# Varying a minibinder against a Y4mF family transcriptional regulator

Target, a Y4mF family transcriptional regulator from Kribbella: MEIRSAHDLGAAVRQARARRRLTQEQLAREAGVSREWLIRLERGHARLELQLVLNTLAAAGLTLLVSDDDAATEDPTETAWEEVFSPLTAREPEHRRAVDG

Starting minibinder: SSPPEYPANINLKIKDENGGISYFRMNPAQMSKEEAELLLSIVEYLLEKYKDKPESKTYIRLLRYRADLKYVLLEYYGVDVDEQQ

The two are predicted to dock like this:
């Protein structure tokens, strides 16, 4: 699964919870968060406390790792995208960023 | 000048207990303020975790991620995470 947003992060947590056959209430209890807090995380809210996010990942059986150059070779889609669109992205003038050039 | 993938995607992983991997591919210039703040918190957590290996590729990449996230928060959203507003 690729995580491109807080919504995708929430989906990853939901899938891990479903794999363990836990309800939201059960996972929330194991993570030490309220059920409402977990619903916000699973819906893709990003205004969340880091420690509670980490506790929820652990309770869902997820481990956070750093992706380095080796991860790029493990993901041919990422490498292919970077090579394919690089010439095109050099021509993006009028977006939301005034200070980036 | 504008680099081709500026700013670059932030690449992290989440590994499940069965060996399955989910890949973070979040671009700091396209995320919301709240997403950037959350991801900065994650990157700072990882920097603390890897602080005993400051010359590693992992640590150096995390430093770049932190710099990119702080830049976006300040320039796009006016948020100075070092408490300078």
């Amino acid at each position: 699964m690729e995580i491109r947003s807080a919504h995708d992060l929430g989906a990853a947590v939901r899938q891990a919870r479903a794999r363990r056959r836990l309800t939201q209430e059960q996972l929330a209890r194991e993570a030490g968060v309220s059920r409402e807090w977990l619903i916000r995380l699973e819906r893709g809210h990003a205004r969340l406390e880091l420690q509670l996010v980490l506790n929820t990942l652990a309770a869902a059986g997820l481990t956070l790792l750093v992706s380095d150059d080796d991860a790029a070779t493990e993901d041919p889609t990422e490498t292919a995208w970077e090579e394919v669109f690089s010439p095109l992205t050099a021509r993006e003038p009028e977006h939301r960023r005034a200070v980036d050039g | 000048s504008s680099p081709p993938e500026y700013p670059a995607n932030i690449n992290l992983k989440i590994k499940d207990e069965n060996g399955g991997i989910s890949y973070f591919r979040m671009n700091p210039a396209q995320m919301s303020k709240e997403e950037a703040e959350l991801l900065l918190s994650i990157v700072e957590y990882l920097l603390e975790k890897y602080k005993d290996k400051p010359e590693s590729k992992t640590y150096i990449r995390l430093l770049r991620y932190r710099a990119d996230l702080k830049y976006v928060l300040l320039e796009y959203y006016g948020v100075d995470v070092d408490e300078q507003q």

All structures and binding effects here are computed predictions, with no experimental test behind them.

## 1. Ala29→Gly

Ala29→Gly scores level with the starting design, which remains the incumbent. Neither residue in this binder loop makes lasting contact with the target, so the lost methyl group appears to matter little.

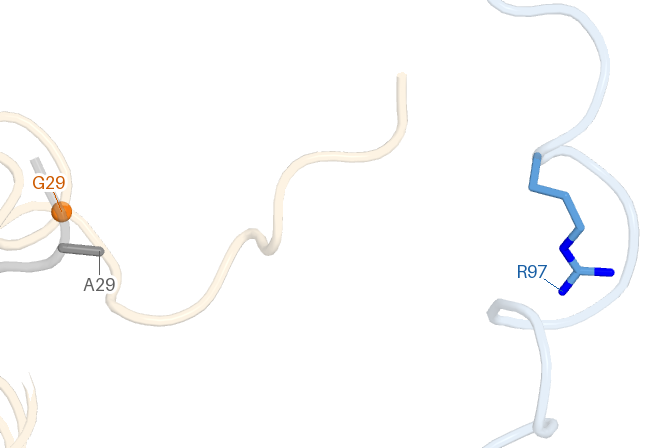
Ala29→Gly near target Arg97, with the old side chain gray, the new one orange and target residues blue. The close-ups each come from a single predicted structure, whose polar contacts are dashed; the text follows the consensus of the predictions, so the two can differ.

## 2. Glu5→Arg, Leu12→Tyr, Glu34→Gln

This variant scores far below the incumbent, and no reliable complex emerges. Binder Leu12, in the first strand, packs against target Val66, and Glu34, in the first helix, against target Ala46. Loop residue Glu5 has no steady contact. Tyrosine may bring a hydroxyl into nonpolar surroundings, but the three effects cannot be separated.

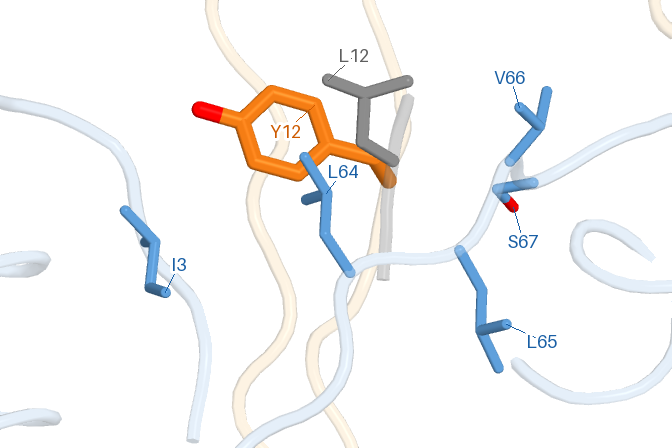
Leu12→Tyr laid onto the incumbent's pose, near target Ile3 and Leu64 through Ser67.

## 3. Arg25→Met, Ile42→Leu, Leu46→Tyr

Together these changes are predicted to weaken binding. Met25, in the binder's second strand, keeps the backbone hydrogen bond to target Ile3 but cannot form arginine's salt bridge with target Glu2.

In the first helix, Leu42 adds target Leu64 to its contact with target Leu50. Tyr46 retains packing on target Leu64 and Val66, reaches Leu65, and hydrogen-bonds to that strand's backbone. The pose shifts and packing grows elsewhere too, so the lost charge pair is a plausible, unproven cause.

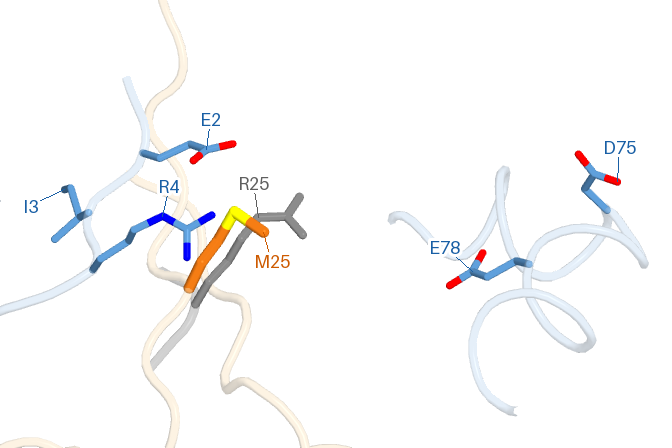
Arg25→Met beside target Glu2, Ile3 and Arg4.

## 4. Asn11→Ser, Leu38→Phe, Leu46→Met

The variant falls far below the incumbent, with its placement on the target uncertain. Binder Asn11 pairs with target Ser67 through the backbone, which serine could also do. Binder Leu38 rests on target Ala46, and Leu46 on target Leu64 and Val66. Reshaping both helix side chains may spoil their fit.

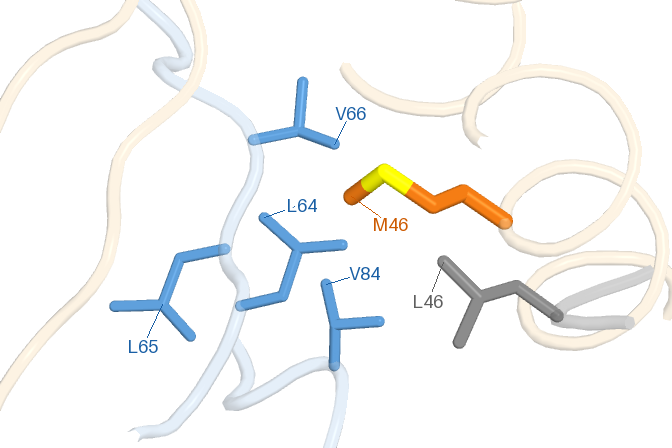
Leu46→Met with target Leu64, Leu65 and Val66.

## 5. Thr58→Ile

Thr58→Ile leaves predicted binding essentially unchanged and is not kept. Both residues, in the binder's second helix, touch target Val66, and isoleucine also reaches target Asp68. Binder Leu62 loses its own contact with that valine as the pose shifts, perhaps offsetting any gain.

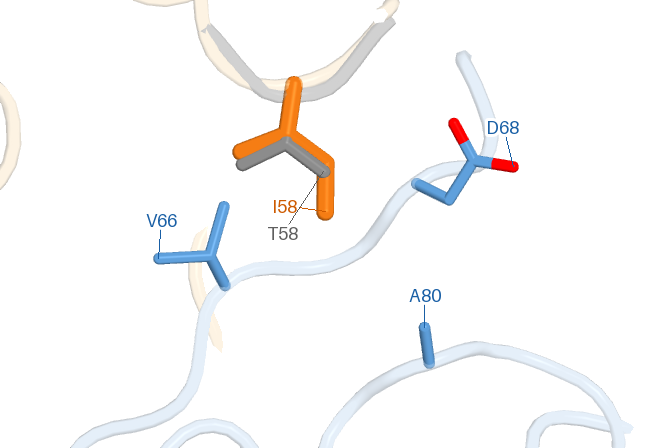
Thr58→Ile near target Val66 and Asp68, with the old binder laid onto the new pose.

## 6. Glu5→Gly

Glu5→Gly scores about the same as the incumbent, which stays. The pose moves, but this binder loop position holds no steady target contact either way, so its charge seems dispensable.

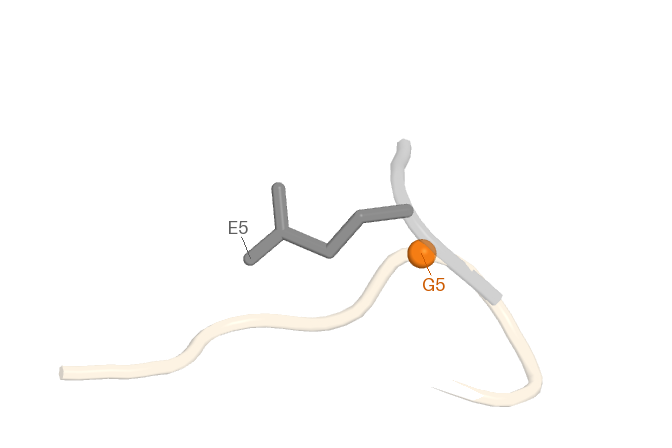
Glu5→Gly with the old binder laid onto the new pose and no target residue close enough to draw.

## 7. Ile14→Thr, Ser22→Thr, Tyr50→Leu

This combination scores below the incumbent and yields no dependable pose. In the binder's strands, Ile14 packs on target Leu62, and Ser22 on target Met1 and Ile3. Helix residue Tyr50 touches target Val66. The smaller side chains at 14 and 50 may cover the nonpolar target strand less well.

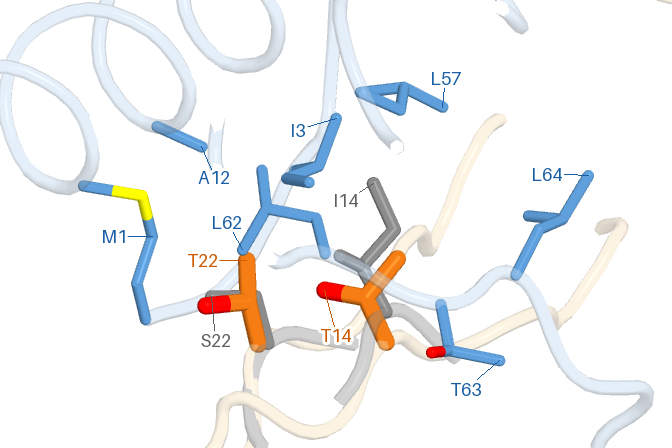
Ile14→Thr and Ser22→Thr laid onto the incumbent's pose, near target Met1, Ile3 and Leu62.

## 8. Tyr23→Gln, Leu38→Met, Ile42→Tyr

These changes are predicted to weaken binding sharply, and the arrangement of the complex is unresolved. Binder Tyr23 bonds to target Met1 and Ile3 through its backbone, which glutamine retains. The helix changes seem likelier culprits: binder Leu38 lies against target Ala46, and Ile42 against target Leu50, where a bulky tyrosine may not fit.

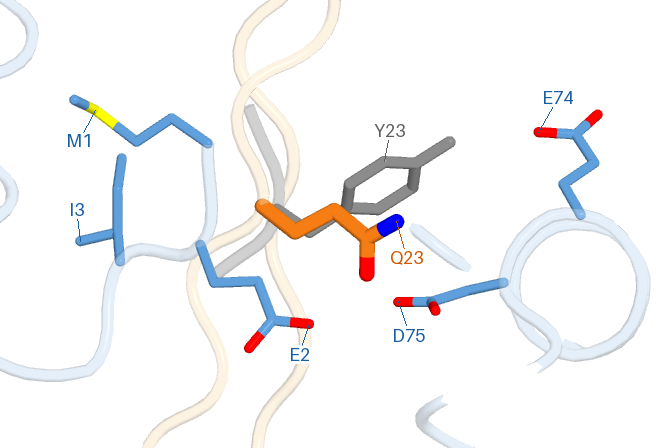
Tyr23→Gln laid onto the incumbent's pose, beside target Met1, Glu2 and Ile3.

## 9. Arg25→Asn, Glu35→Thr, Tyr50→Leu

The variant scores far below the incumbent and cannot be placed with confidence. Asparagine lacks the charge that pairs binder Arg25 with target Glu2. Threonine is shorter than binder Glu35, which hydrogen-bonds to the backbone of target Ala6 and packs on target Ser5, Ala6 and Ala46. Binder position 50 also loses the ring that meets target Val66. Any of these could contribute.

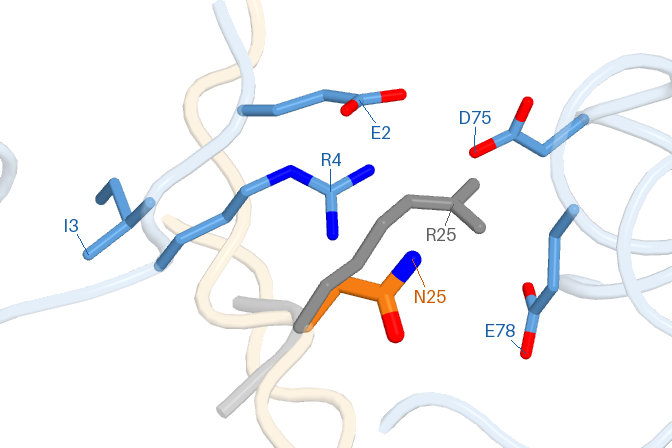
Arg25→Asn laid onto the incumbent's pose, near target Glu2, Ile3 and Arg4.

## 10. Tyr76→Phe

Tyr76→Phe makes no appreciable difference to predicted binding, and the incumbent stands. Neither ring, in the binder's second helix, engages the target steadily. A shifted pose brings binder Glu34 against target Arg47 without evident benefit.

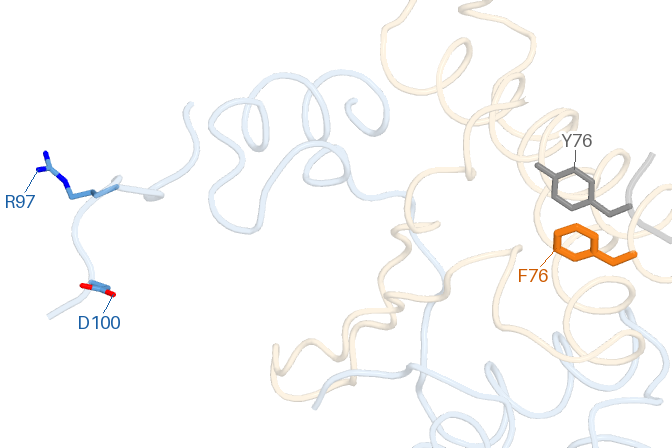
Tyr76→Phe with target Arg97 and Asp100.

## 11. Ile14→Lys, Glu34→Trp, Lys49→Val

This trio lands far below the incumbent, with no trustworthy model of the complex. Lysine puts a charge where binder Ile14 meets target Leu62, which is probably costly. Tryptophan adds much bulk where binder Glu34 touches target Ala46. Binder Lys49 only grazes target Leu64, making it a less obvious suspect.

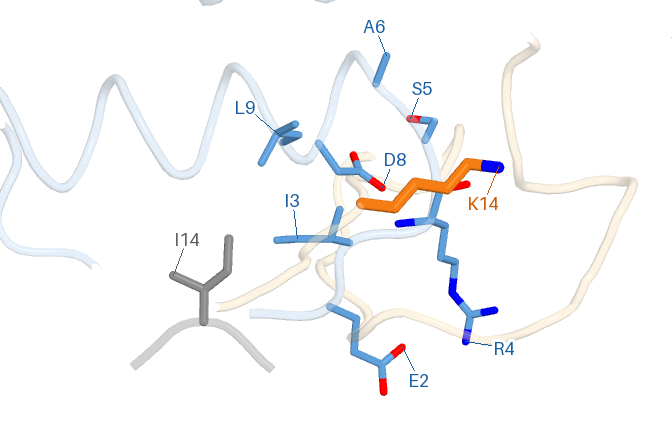
Ile14→Lys laid onto the incumbent's pose, with target Ile3, Ala6 and Leu9 among the residues drawn.

## 12. Glu35→Asp

Glu35→Asp is predicted to weaken binding. Aspartate keeps the charge, the hydrogen bond to the backbone of target Ala6 and the contact with target Ser5. Being one methylene shorter, it no longer packs on target Ala6 or Ala46, and binder Glu34 also leaves that Ala46 as the pose shifts. Side-chain reach appears to matter at this point on the binder's first helix.

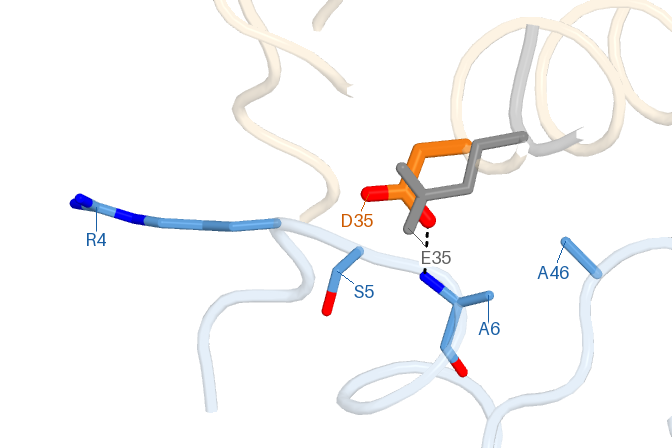
Glu35→Asp with target Ser5, Ala6 and Ala46.

## 13. Ser2→Tyr

Ser2→Tyr scores on a par with the incumbent and is set aside. Although the pose shifts, the ring at the binder's N-terminus finds no lasting partner on the target, just as serine had none.

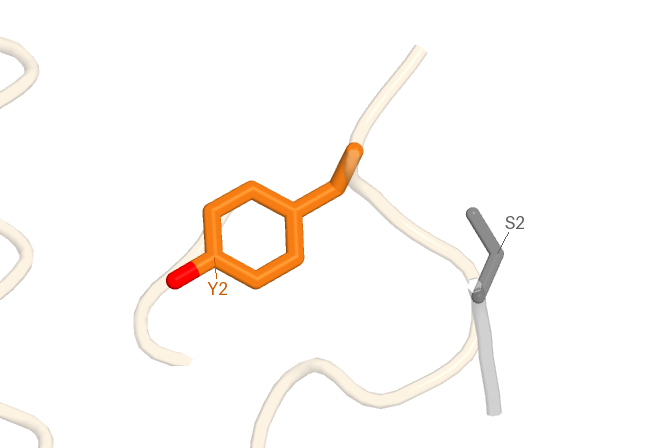
Ser2→Tyr with the old binder laid onto the new pose and no target residue within drawing range.

## 14. Ser1→Asn, Glu34→Lys, Leu38→Glu

A large predicted weakening follows these changes, and the binding pose becomes unreliable. Binder Ser1 has no steady contact, while Glu34 and Leu38 both pack on target Ala46. Glutamate at 38 puts a charge into a nonpolar contact, and lysine at 34 might be repelled by nearby target Arg47. Neither explanation is tested separately.

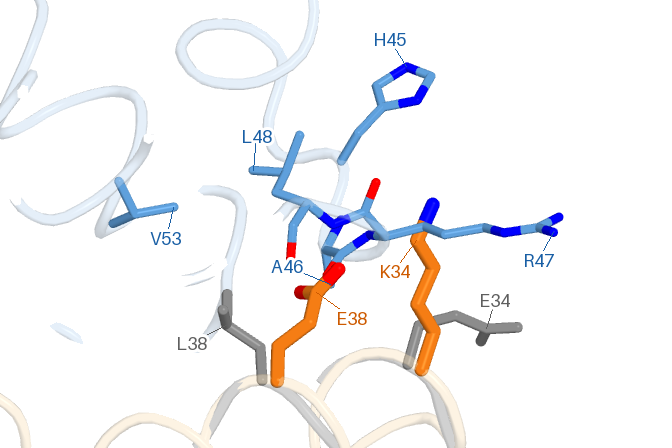
Leu38→Glu and Glu34→Lys laid onto the incumbent's pose, near target Ala46, Arg47 and Leu48.

## 15. Glu75→Leu

With Glu75→Leu, predicted binding holds steady and the incumbent is retained. The pose shifts, but this site in the binder's second helix stays out of regular contact, leaving leucine no target surface to cover.

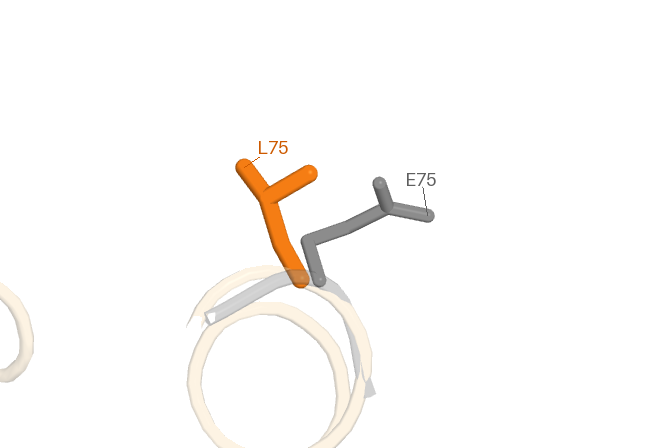
Glu75→Leu with the old binder laid onto the new pose and no target residue near enough to show.

## 16. Tyr23→Lys

Tyr23→Lys scores above the incumbent and replaces it. Lysine makes the same backbone hydrogen bonds to target Met1 and Ile3, so its own contacts do not explain the gain.

In the shifted pose, binder Ile14 packs on target Ile3, Phe24 packs on target Leu64, and Asn11 adds a hydrogen bond to the backbone of target Ser67. Binder Leu46 loses target Leu64. The benefit may come from this repositioning, or from positive charge suiting the target's acidic residues.

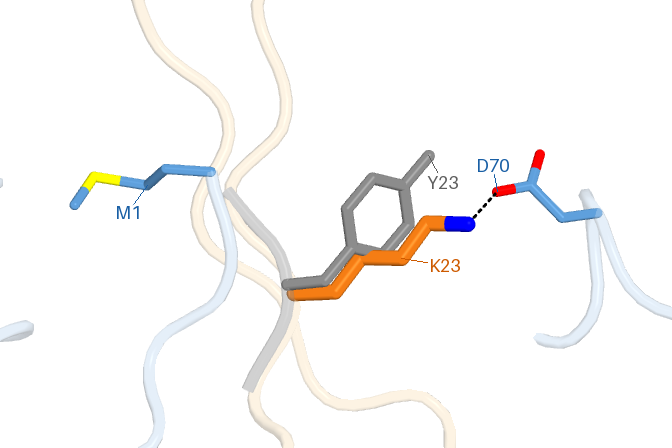
Tyr23→Lys with target Met1 and Asp70, the old binder laid onto the new pose.

## 17. Leu46→Phe

Added to the Lys23 design, Leu46→Phe is predicted to strengthen binding and becomes the incumbent. Leucine here touches only target Val66, whereas phenylalanine spans target Leu64, Leu65 and Val66. As the pose adjusts, binder Ile42 also reaches target Leu64, while Asn11 gives up its extra hydrogen bond.

The broad ring probably covers this hydrophobic strand better. Tyrosine reached the same residues in variant 3, where its hydroxyl or the accompanying changes may have masked a benefit.

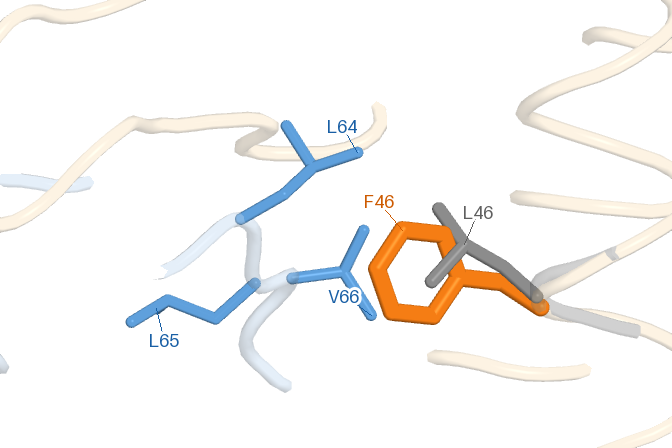
Leu46→Phe with target Leu64, Leu65 and Val66, the old binder laid onto the new pose.

## 18. Leu12→Phe, Lys13→Glu, Phe24→Met

This variant scores above the incumbent, and all three strand changes carry forward. Binder Phe12 adds target Leu65 to leucine's contacts with target Leu64 and Val66. Met24 keeps target Ile3 but loses Leu64. Glu13 preserves the backbone bond to target Leu65 and packs on target Ser67 instead, but forfeits a salt bridge with target Glu74 and lies near the like-charged target Asp69.

The pose shifts, pairing binder Lys23 with target Asp69 and binder Arg64 with target Asp70. Binder Leu62 packs on target Val66, while binder Ile14, Asp16 and Tyr50 lose packing on target Leu57, Arg19 and Val66, respectively. Wider ring coverage and new salt bridges may outweigh the losses, but no single change can be credited.

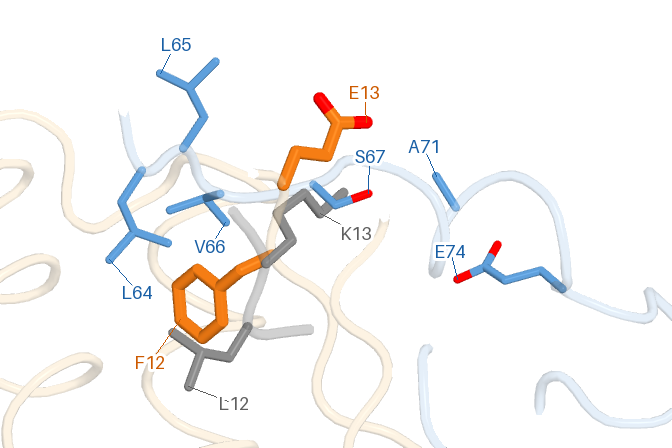
Lys13→Glu and Leu12→Phe with target Leu64 through Ser67 and Glu74.

## 19. Tyr6→Phe, Lys15→Arg, Ile21→Arg

These changes score below the incumbent and are dropped. Binder loop position 6 still lacks steady contact, and position 21 still only brushes target Met1. Arg15 repeats lysine's backbone bond to target Thr63 and packing on target Leu65.

The shifted pose takes binder Phe12 off target Leu64 and Glu13 off target Ser67. Yet it also relieves Glu13's charge repulsion, links binder Asn9 and Asn11 to target Asp69, and returns Ile14 to target Leu57. The contacts offer no clear explanation.

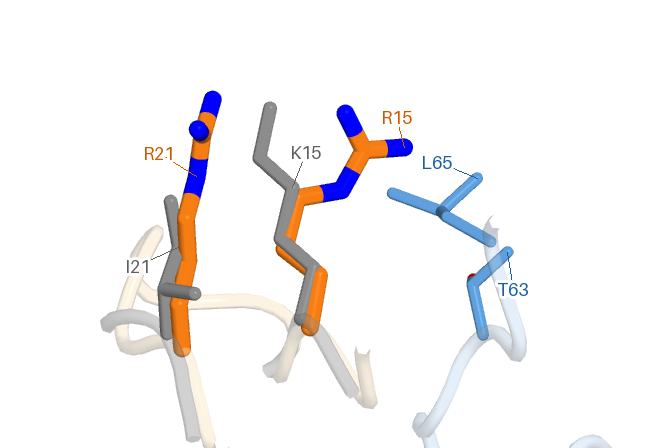
Lys15→Arg and Ile21→Arg with target Thr63 and Leu65, the old binder laid onto the new pose.

## What the predictions favor

The best design is variant 18, combining Leu12→Phe, Lys13→Glu, Tyr23→Lys, Phe24→Met and Leu46→Phe. It scores far above the start, with a confidently modeled interface.

Final sequence: SSPPEYPANINFEIKDENGGISKMRMNPAQMSKEEAELLLSIVEYFLEKYKDKPESKTYIRLLRYRADLKYVLLEYYGVDVDEQQ

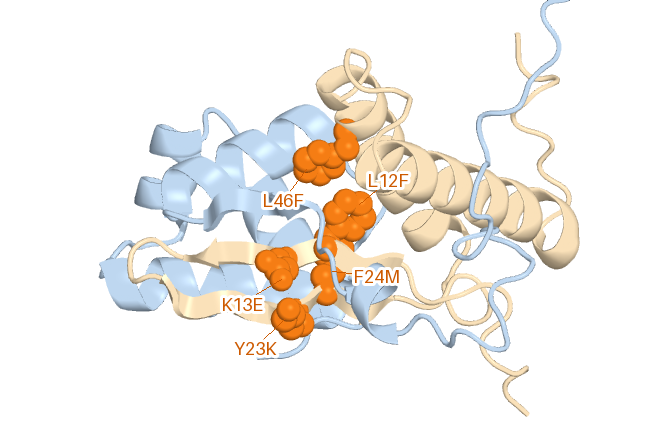
The final complex, with the target pale blue, the binder pale orange and side chains that differ from the start as orange spheres.

The models favor backbone pairing along two target segments. Binder residues 11, 13, 15 and 17 follow target Ser67 back to Gly61, while 23 and 25 pair with target Met1 and Ile3.

Hydrophobic side chains cover this framework. Binder Phe12 and Phe46 lie on target Leu64 through Val66, with only Phe46 supported by a single change. Binder Ile14 and Met24 meet target Ile3, and Ile42 and Tyr45 meet target Leu50. At binder position 35, glutamate's reach to target Ala6 and Ala46 is preferred over the shorter aspartate.

Complementary charges border the packing. Binder Asp16 and Glu17 pair with target Arg19 and Arg20, while binder Lys23, Arg25, Arg61 and Arg64 engage target Glu2 and Asp68 through Asp70.

The predictions argue against polar or charged residues at binder position 14, removing the charge at 25, and disturbing Glu34, Leu38 or Ile42, although these warnings all rest on combined changes. Single changes away from the interface, at binder positions 2, 5, 29, 75 and 76, bring no predicted gain.